# Nanobody changes at a helix and loop of RsmD

An aspartate projects from a helix at this site on the bacterial 16S rRNA (guanine(966)-N(2))-methyltransferase RsmD, beside a hydrophobic patch and a lysine-bearing loop. All structures and binding outcomes here were computed, and none was measured in an assay.

Target sequence: MRVIAGVAKGHKLVKPSGDHIRPTRDRVKEAIFNSLHSYGLINGRTFIDLFSGTGSLGIEALSRGAKSVVFVDNHAEAIDCIMLNVEKLNYGPSSKIQKADAINFLRKEDYFDVALLDPPYKYEHWGKLLKRINAKSIVIESSEPVTLESDWQIIKSQKYGQTNLLIASH

Starting nanobody: QVQLVETGGGLVQPGGSLRLSCTASGFPVGDYLMTWYRQAPGKQRELVAVIFRGKGSTNYTDSVRGRFTISRDNTKNMVYLQMNSLKPEDTAVYYCNVIRGSSWGQGTQVTVSS

Backbone model:
């Protein structure tokens, strides 16, 4: 997997070998960031990457001009990957990396311009997660459709194979 | 205190093999992600190979995939880089590192020349 666009375009991200590692597909990642770009939601913006995995989404944001990213994942192996990839690309000063449960972490952060929400398939805690998010815009990748409260303005709602992509702002 | 000492470099002909060793102290290598980097003259240091904690899955940069193998020995607290089918473009100083460490050792010089 590699950075699609921006300053770090074409750089490969490190991940563990294995057939169980499933990164966000390039098509979905490009759709996310093309939409964010069109709405001025990347350059100079603060991001949180919840369920970060290898850090692919947060690193793409940095490559395309995001001000900073907070990476969160509750698996030690994911944190190792994020640290290595951030170091490899010299994004250390723009990154904060936290091993934490996504919902528990949110009690400690105030506000982000954009939240990236890519939990495991069949994630069951969308309601609680969305109530705790303090962000102007959210990006949701989900296996099932996610219903948002009426105060969210939907920017994009699209299905890519088994993935539902939803981008919204308030 | 974390220390990493690289050995096993040398002068070798193209197509030859070398085995680099990294002796670690101050931490158990099996509990951390371990790496090999290299730096050729006038170039930035680049990642070559990684071995993850636990089960020890590995990954490699494209230019060495299939030719180099990273491994470790937790009882000796060592990390290795087996380098086969060496090419002149593999000429560099090779360094091992731990993901959380900011200290670099002296490295070991590998020179591939006919």
């Amino acid at each position: 997997m590699r950075v699609i666009a921006g300053v770090a375009k074409g750089h490969k991200l490190v991940k563990p070998s294995g057939d169980h590692i499933r990164p966000t597909r390039d098509r979905v990642k490009e759709a996310i960031f093309n939409s964010l770009h069109s709405y001025g939601l990347i350059n100079g913006r603060t991001f949180i990457d919840l369920f970060s995995g290898t850090g692919s989404l947060g690193i793409e944001a940095l490559s395309r001009g995001a001000k900073s990213v907070v990476f969160v994942d509750n698996h030690a192996e994911a944190i190792d990957c994020i640290m290595l990839n951030v170091e490899k690309l010299n994004y250390g000063p723009s990154s904060k990396i936290q091993k934490a449960d996504a919902i528990n972490f949110l009690r400690k952060e105030d506000y982000f311009d954009v939240a990236l929400l890519d939990p495991p398939y069949k994630y069951e805690h969308w309601g609680k997660l969305l109530k705790r998010i303090n962000a102007k815009s959210i990006v949701i990748e989900s296996s099932e459709p996610v219903t948002l409260e009426s105060d969210w303005q939907i920017i994009k709602s699209q299905k890519y194979g088994q993935t539902n992509l939803l981008i919204a702002s308030h | 205190q974390v220390q990493l000492v690289e050995t096993g470099g040398g002068l070798v002909q193209p197509g030859g093999s070398l085995r680099l060793s990294c002796t670690a102290s101050g931490f158990p290598v099996g509990d951390y992600l371990m790496t090999w980097y290299r730096q050729a003259p006038g170039k930035q240091r680049e990642l070559v190979a990684v071995i993850f904690r636990g089960k020890g899955s590995t990954n490699y940069t494209d230019s060495v995939r299939g030719r180099f193998t990273i491994s470790r020995d937790n009882t000796k607290n060592m990390v290795y880089l087996q380098m086969n089918s060496l090419k002149p473009e593999d000429t560099a100083v090779y360094y091992c590192n731990v993901i959380r460490g900011s200290s670099w050792g002296q490295g070991t010089q590998v020179t591939v020349s006919s």

Numbering runs sequentially along each chain and follows no antibody scheme. The aspartate, target D80, initially lay against binder L33 and formed a salt bridge with binder R53. Each variant carried script-chosen changes to the best nanobody so far, called the parent.

## 1. L33S+I99V

L33S+I99V was predicted to outperform the starting design by a wide margin and became the parent. In CDR1, L33 had only rested against target D80, whereas S33 added a hydrogen bond. In CDR3, I99 had touched target M83 and L84, while V99 touched D80 and L84. Binder F52 and S57 also gained contacts with target E77. A small hydroxyl plausibly suited the carboxylate better than leucine, though neither change was tested alone.

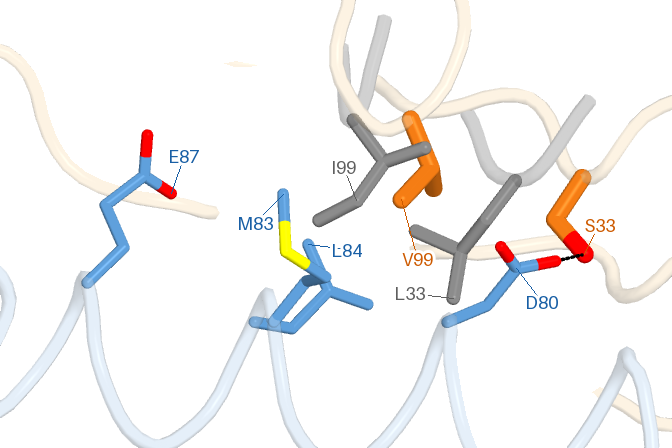
L33S+I99V with target D80, M83, L84 and E87, showing old side chains in gray, new ones in orange and target residues in blue. The close-ups each come from a single predicted structure, whose polar contacts are dashed; the text goes by what most predictions agree on, which may be fewer bonds.

## 2. K55T+S57A+V99L+R100G

Relative to the parent, K55T+S57A+V99L+R100G was predicted to bind far worse. Alanine removed the hydroxyl through which CDR2's S57 had bonded to target E77. In CDR3, L99 lost target L84 and G100 barely reached M83. Binder position 55 made no steady contact either way, and framework D62 lost its salt bridge to target K12. Several losses may have added up.

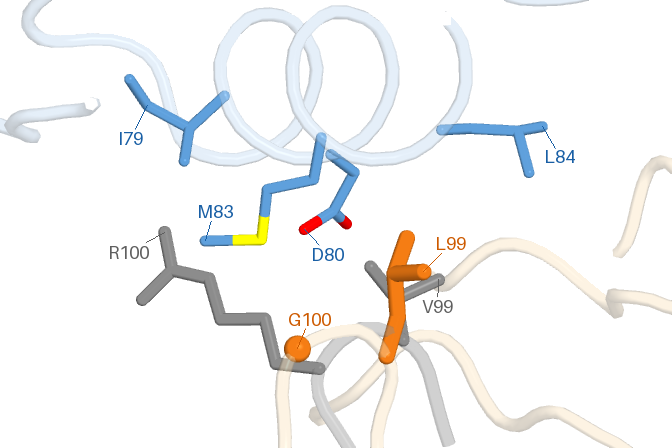
V99L+R100G beside target I79, D80, M83 and L84.

## 3. T35S+S57F+V99I+R100T

The T35S+S57F+V99I+R100T variant, built from the same parent, was the weaker binder in the prediction. F57 still lay against target S17 but could not hydrogen-bond to E77, which binder F52 also stopped touching. CDR1 position 35 lost a marginal contact with target L84, while both CDR3 positions kept their partners. Loosening around E77 was a plausible cause.

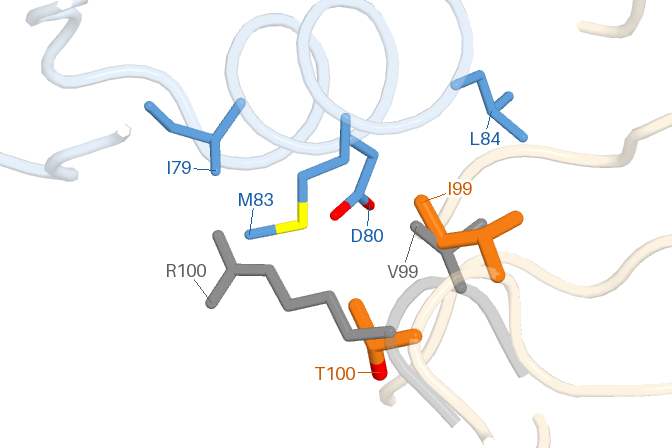
V99I+R100T near target I79, D80, M83 and L84.

## 4. F52H+N59I

F52H+N59I versus the parent: predicted binding was much weaker. In CDR2, F52 had spanned the target's loop (V14, P16) and helix (E77, D80, C81, L84), and N59 had hydrogen-bonded to the target K15 backbone. Histidine is smaller and more polar than phenylalanine, and isoleucine's side chain cannot hydrogen-bond. Either could have mattered, but the variant could not be placed reliably.

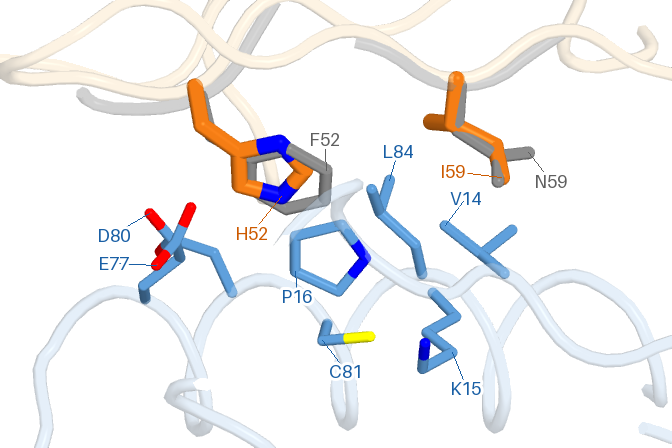
F52H+N59I laid onto the parent's pose, with target V14, K15, P16 and C81.

## 5. R53Y+V99R

R53Y+V99R was computed to underperform the parent badly. In CDR2, Y53 stayed against target A76 but gave up arginine's salt bridge to D80. R99 kept its packing and gained a salt bridge to target E87, while binder R100 left target M83. The new charge pair apparently did not make up for the losses.

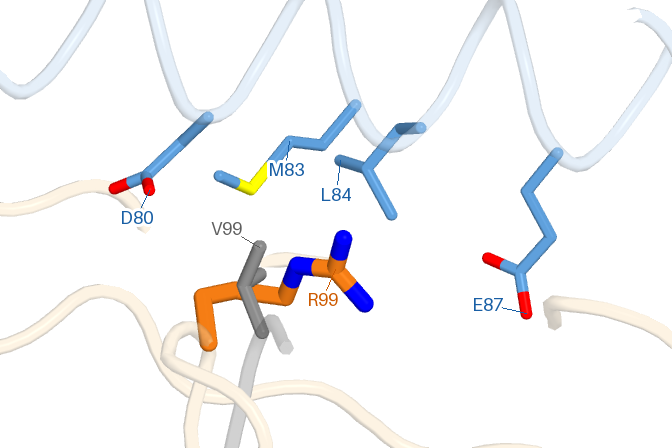
V99R among target D80, M83, L84 and E87.

## 6. F52D+S57E+T58V+R100S

Relative to the parent, F52D+S57E+T58V+R100S was expected to bind far worse. No dependable pose emerged. The changes replaced F52's ring and S57's hydroxyl with carboxylates, which target E77 and D80 would probably repel. Binder T58 had only grazed the target loop, and R100 had leaned on target M83.

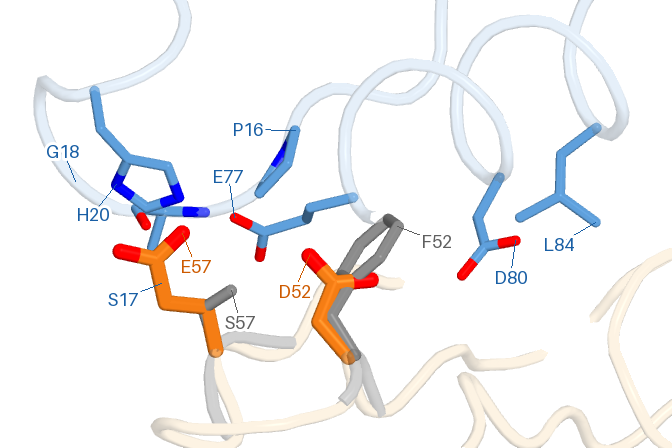
F52D+S57E laid onto the parent's pose, with target P16, S17, E77 and D80.

## 7. N59D+G101N

Built from the parent, N59D+G101N was the stronger predicted binder and was carried forward. Like asparagine, D59 touched target V14 and was modelled with a hydrogen bond to the K15 backbone. CDR3 position 101 made no steady contact before or after. The contacts did not explain the gain, although a negative charge may have suited the lysine-bearing loop.

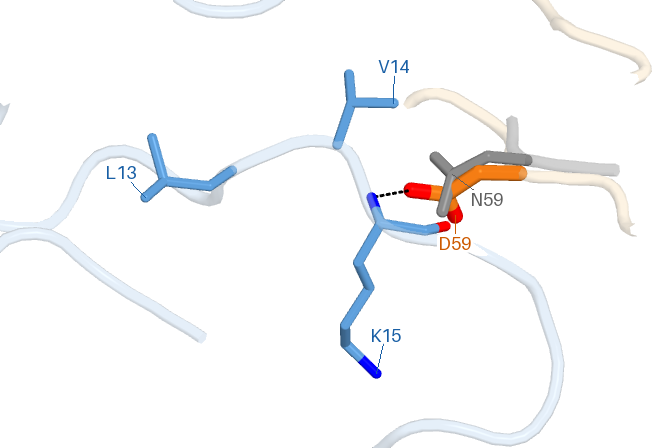
N59D alongside target L13, V14 and K15.

## 8. S33K+V50D+F52N+D59Y

S33K+V50D+F52N+D59Y versus the new parent: computed binding was far weaker, with no reliable placement. Binder V50 had covered target L84, and F52 had bridged loop and helix, so polar replacements probably spoiled hydrophobic packing. The bulkier K33 and Y59 may also have disrupted the hydrogen bonds to target D80 and K15.

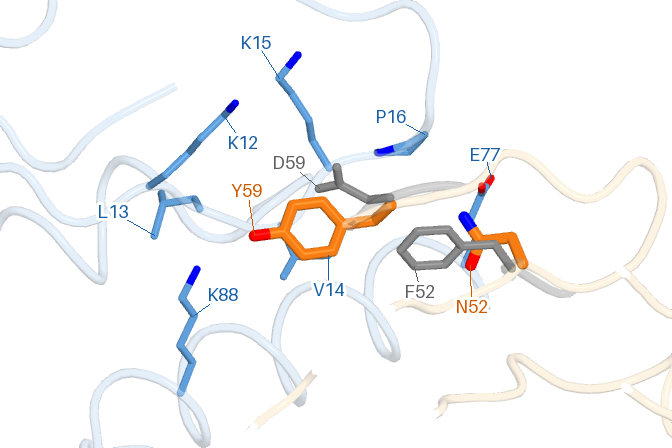
F52N+D59Y laid onto the parent's pose, with target V14, K15, P16 and E77.

## 9. G30R+T35P+K55S+R100G

G30R+T35P+K55S+R100G was predicted to outperform the parent and replaced it. In CDR1, P35 settled against target L84, which threonine had barely reached, while position 30 remained without a steady partner. In CDR2, S55 hydrogen-bonded to target E77, where lysine had made no lasting contact. Binder F52 also regained target L84. These additions may have outweighed the packing on target M83 that R100G largely removed.

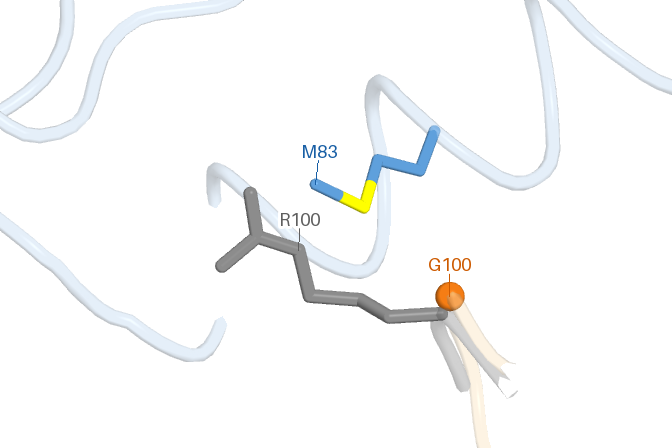
R100G next to target M83.

## 10. T58S+D59R

Relative to this parent, T58S+D59R was predicted to bind worse. R59 hydrogen-bonded to the backbone of target K15 and P16, and S58 lost threonine's faint loop contacts. Binder S57 gained a bond to target S17, but F52 came away from K15, P16 and L84. Poorer packing, or a positive charge near the target's lysines, could have offset the extra hydrogen bonds.

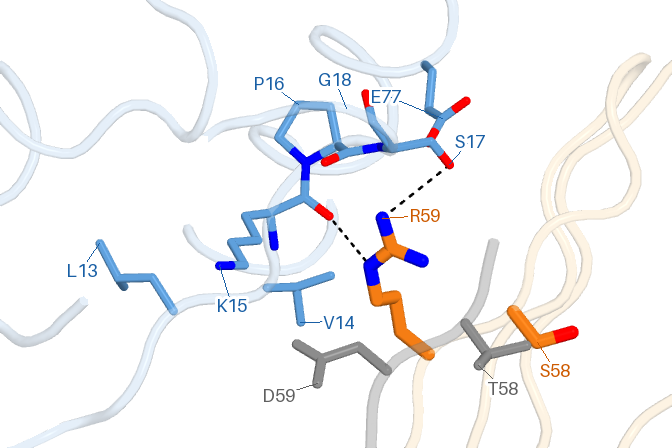
T58S+D59R along target V14, K15, P16 and S17.

## 11. F52M+R53K+S57T+G100E

The F52M+R53K+S57T+G100E variant, built from the parent, was modelled as much the weaker binder. M52 kept only target E77 and C81, losing the loop and L84, and T57 lost target P16 and the bond to E77. K53 preserved the salt bridge to target D80, and E100 reached M83. Losing the broad aromatic ring was a likely contributor.

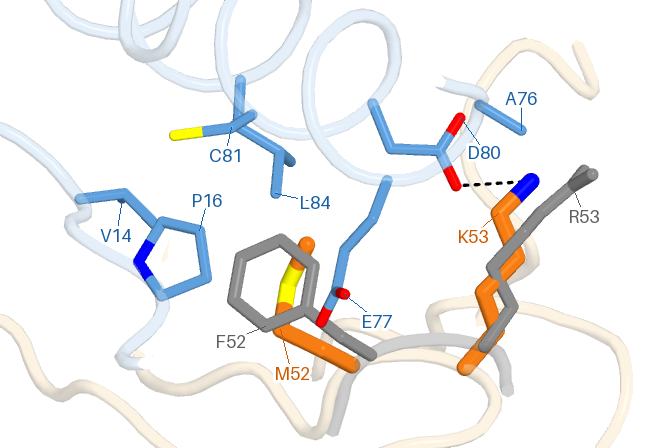
F52M+R53K with target V14, P16, E77, D80 and C81.

## 12. S33T+S57R+D59G+G100F

S33T+S57R+D59G+G100F versus the parent: predicted binding was about the same, and the parent was kept. T33 retained the bond to target D80, R57 formed salt bridges with target D19 and E77, and F100 covered target I79 and M83. However, G59 lost the bond to target K15, and binder F52 lost V14, K15 and L84. Gains and losses seemed to cancel.

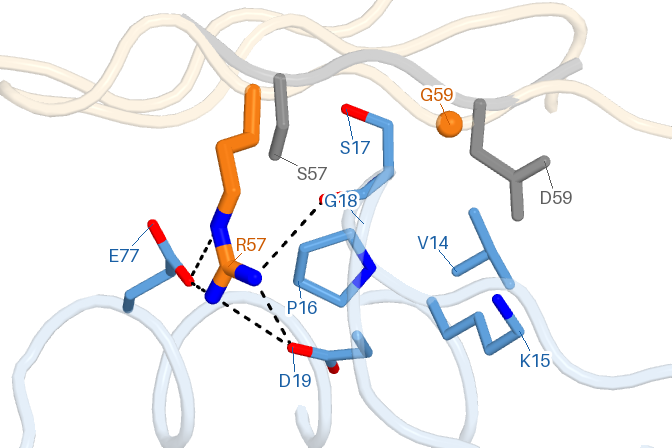
S57R+D59G near target K15, S17, D19 and E77.

## 13. S33N+F52Y

S33N+F52Y was computed to fall far short of the parent, and its pose was uncertain. Asparagine enlarged the side chain facing target D80, and tyrosine added a hydroxyl to the ring lying between loop and helix. Either might have crowded a close fit.

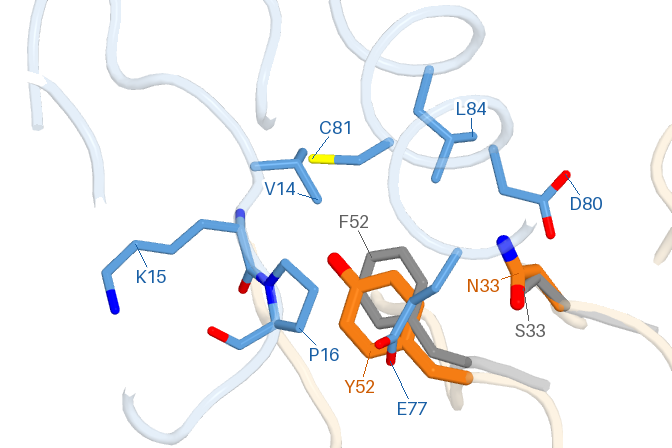
S33N+F52Y laid onto the parent's pose, with target V14, P16, D80 and C81.

## 14. S33Y+D59P

Relative to the parent, S33Y+D59P was expected to bind far worse. Without a trustworthy pose, its contacts were unknown. Tyrosine may have been too large for serine's place beside target D80, while proline, lacking a backbone NH, may have disturbed pairing with target K15.

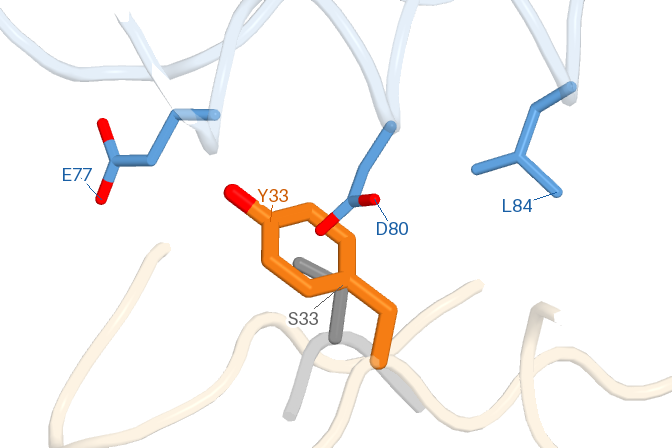
S33Y beside target E77, D80 and L84.

## 15. D59S+G100T

Built from the parent, D59S+G100T was predicted to be neither clearly stronger nor weaker, and was not carried forward. S59 kept the bond to target K15 but lost aspartate's packing, while T100 reached target M83. Binder S57 traded its bond to target E77 for one to the S17 backbone, which binder T58 also engaged. These exchanges appeared to balance.

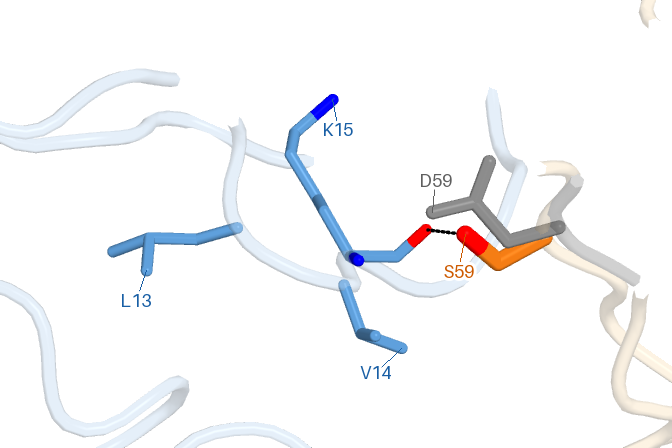
D59S alongside target L13, V14 and K15.

## 16. S33T+F52Y+T58R+G100R

S33T+F52Y+T58R+G100R versus the parent: modelled binding was far weaker. T33 still bonded to target D80, R58 remained marginal, and R100 reached target M83. Y52 gained target D80 but lost V14 and L84, and binder S57 lost its bond to target E77. Tyrosine was the leading suspect, since T33 and R100 had been tolerated earlier, but it was not isolated.

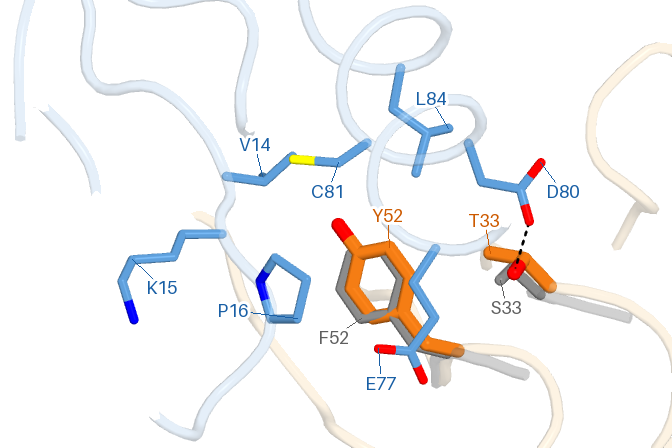
S33T+F52Y among target V14, E77, D80, C81 and L84.

## The resulting design

Variant 9 was best overall, with predicted binding far better than the start. It carried G30R+L33S+T35P+K55S+N59D+I99V+R100G+G101N.

Final sequence: QVQLVETGGGLVQPGGSLRLSCTASGFPVRDYSMPWYRQAPGKQRELVAVIFRGSGSTDYTDSVRGRFTISRDNTKNMVYLQMNSLKPEDTAVYYCNVVGNSSWGQGTQVTVSS

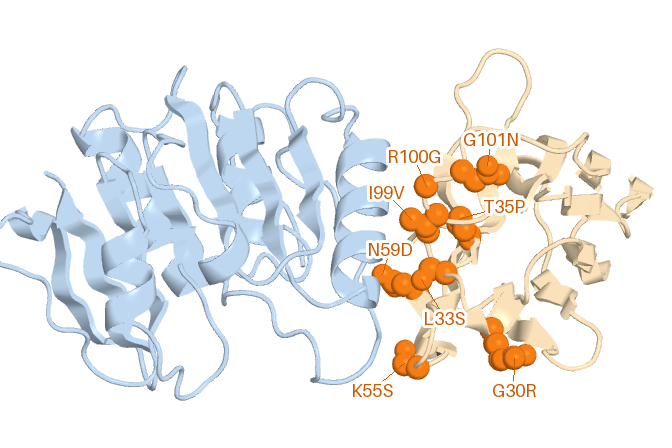
The final complex, with the target pale blue, the binder pale orange and side chains that differ from the start as orange spheres.

## What this target wants

The predictions favored phenylalanine at binder position 52, spanning the target's loop and helix. Around it they favored hydrogen-bond donors facing the acids: binder S33 and R53 for target D80, and binder S55 and S57 for target E77. Compact nonpolar residues, binder P35, V50 and V99, covered target L84. Binder D59 lay along the target K15 backbone, though serine and glycine appeared there in comparable variants. In the framework, Y37 bonded to target E87, and D62 paired with target R2 and K12. Binder position 100 accepted varied side chains.

The predictions disfavored every variant that replaced F52, even with tyrosine. They also went against variants with anything larger than threonine at 33 or valine at 99, no positive charge at 53, or new acids facing target E77 and D80. Because changes always came in groups, these preferences remain inferences.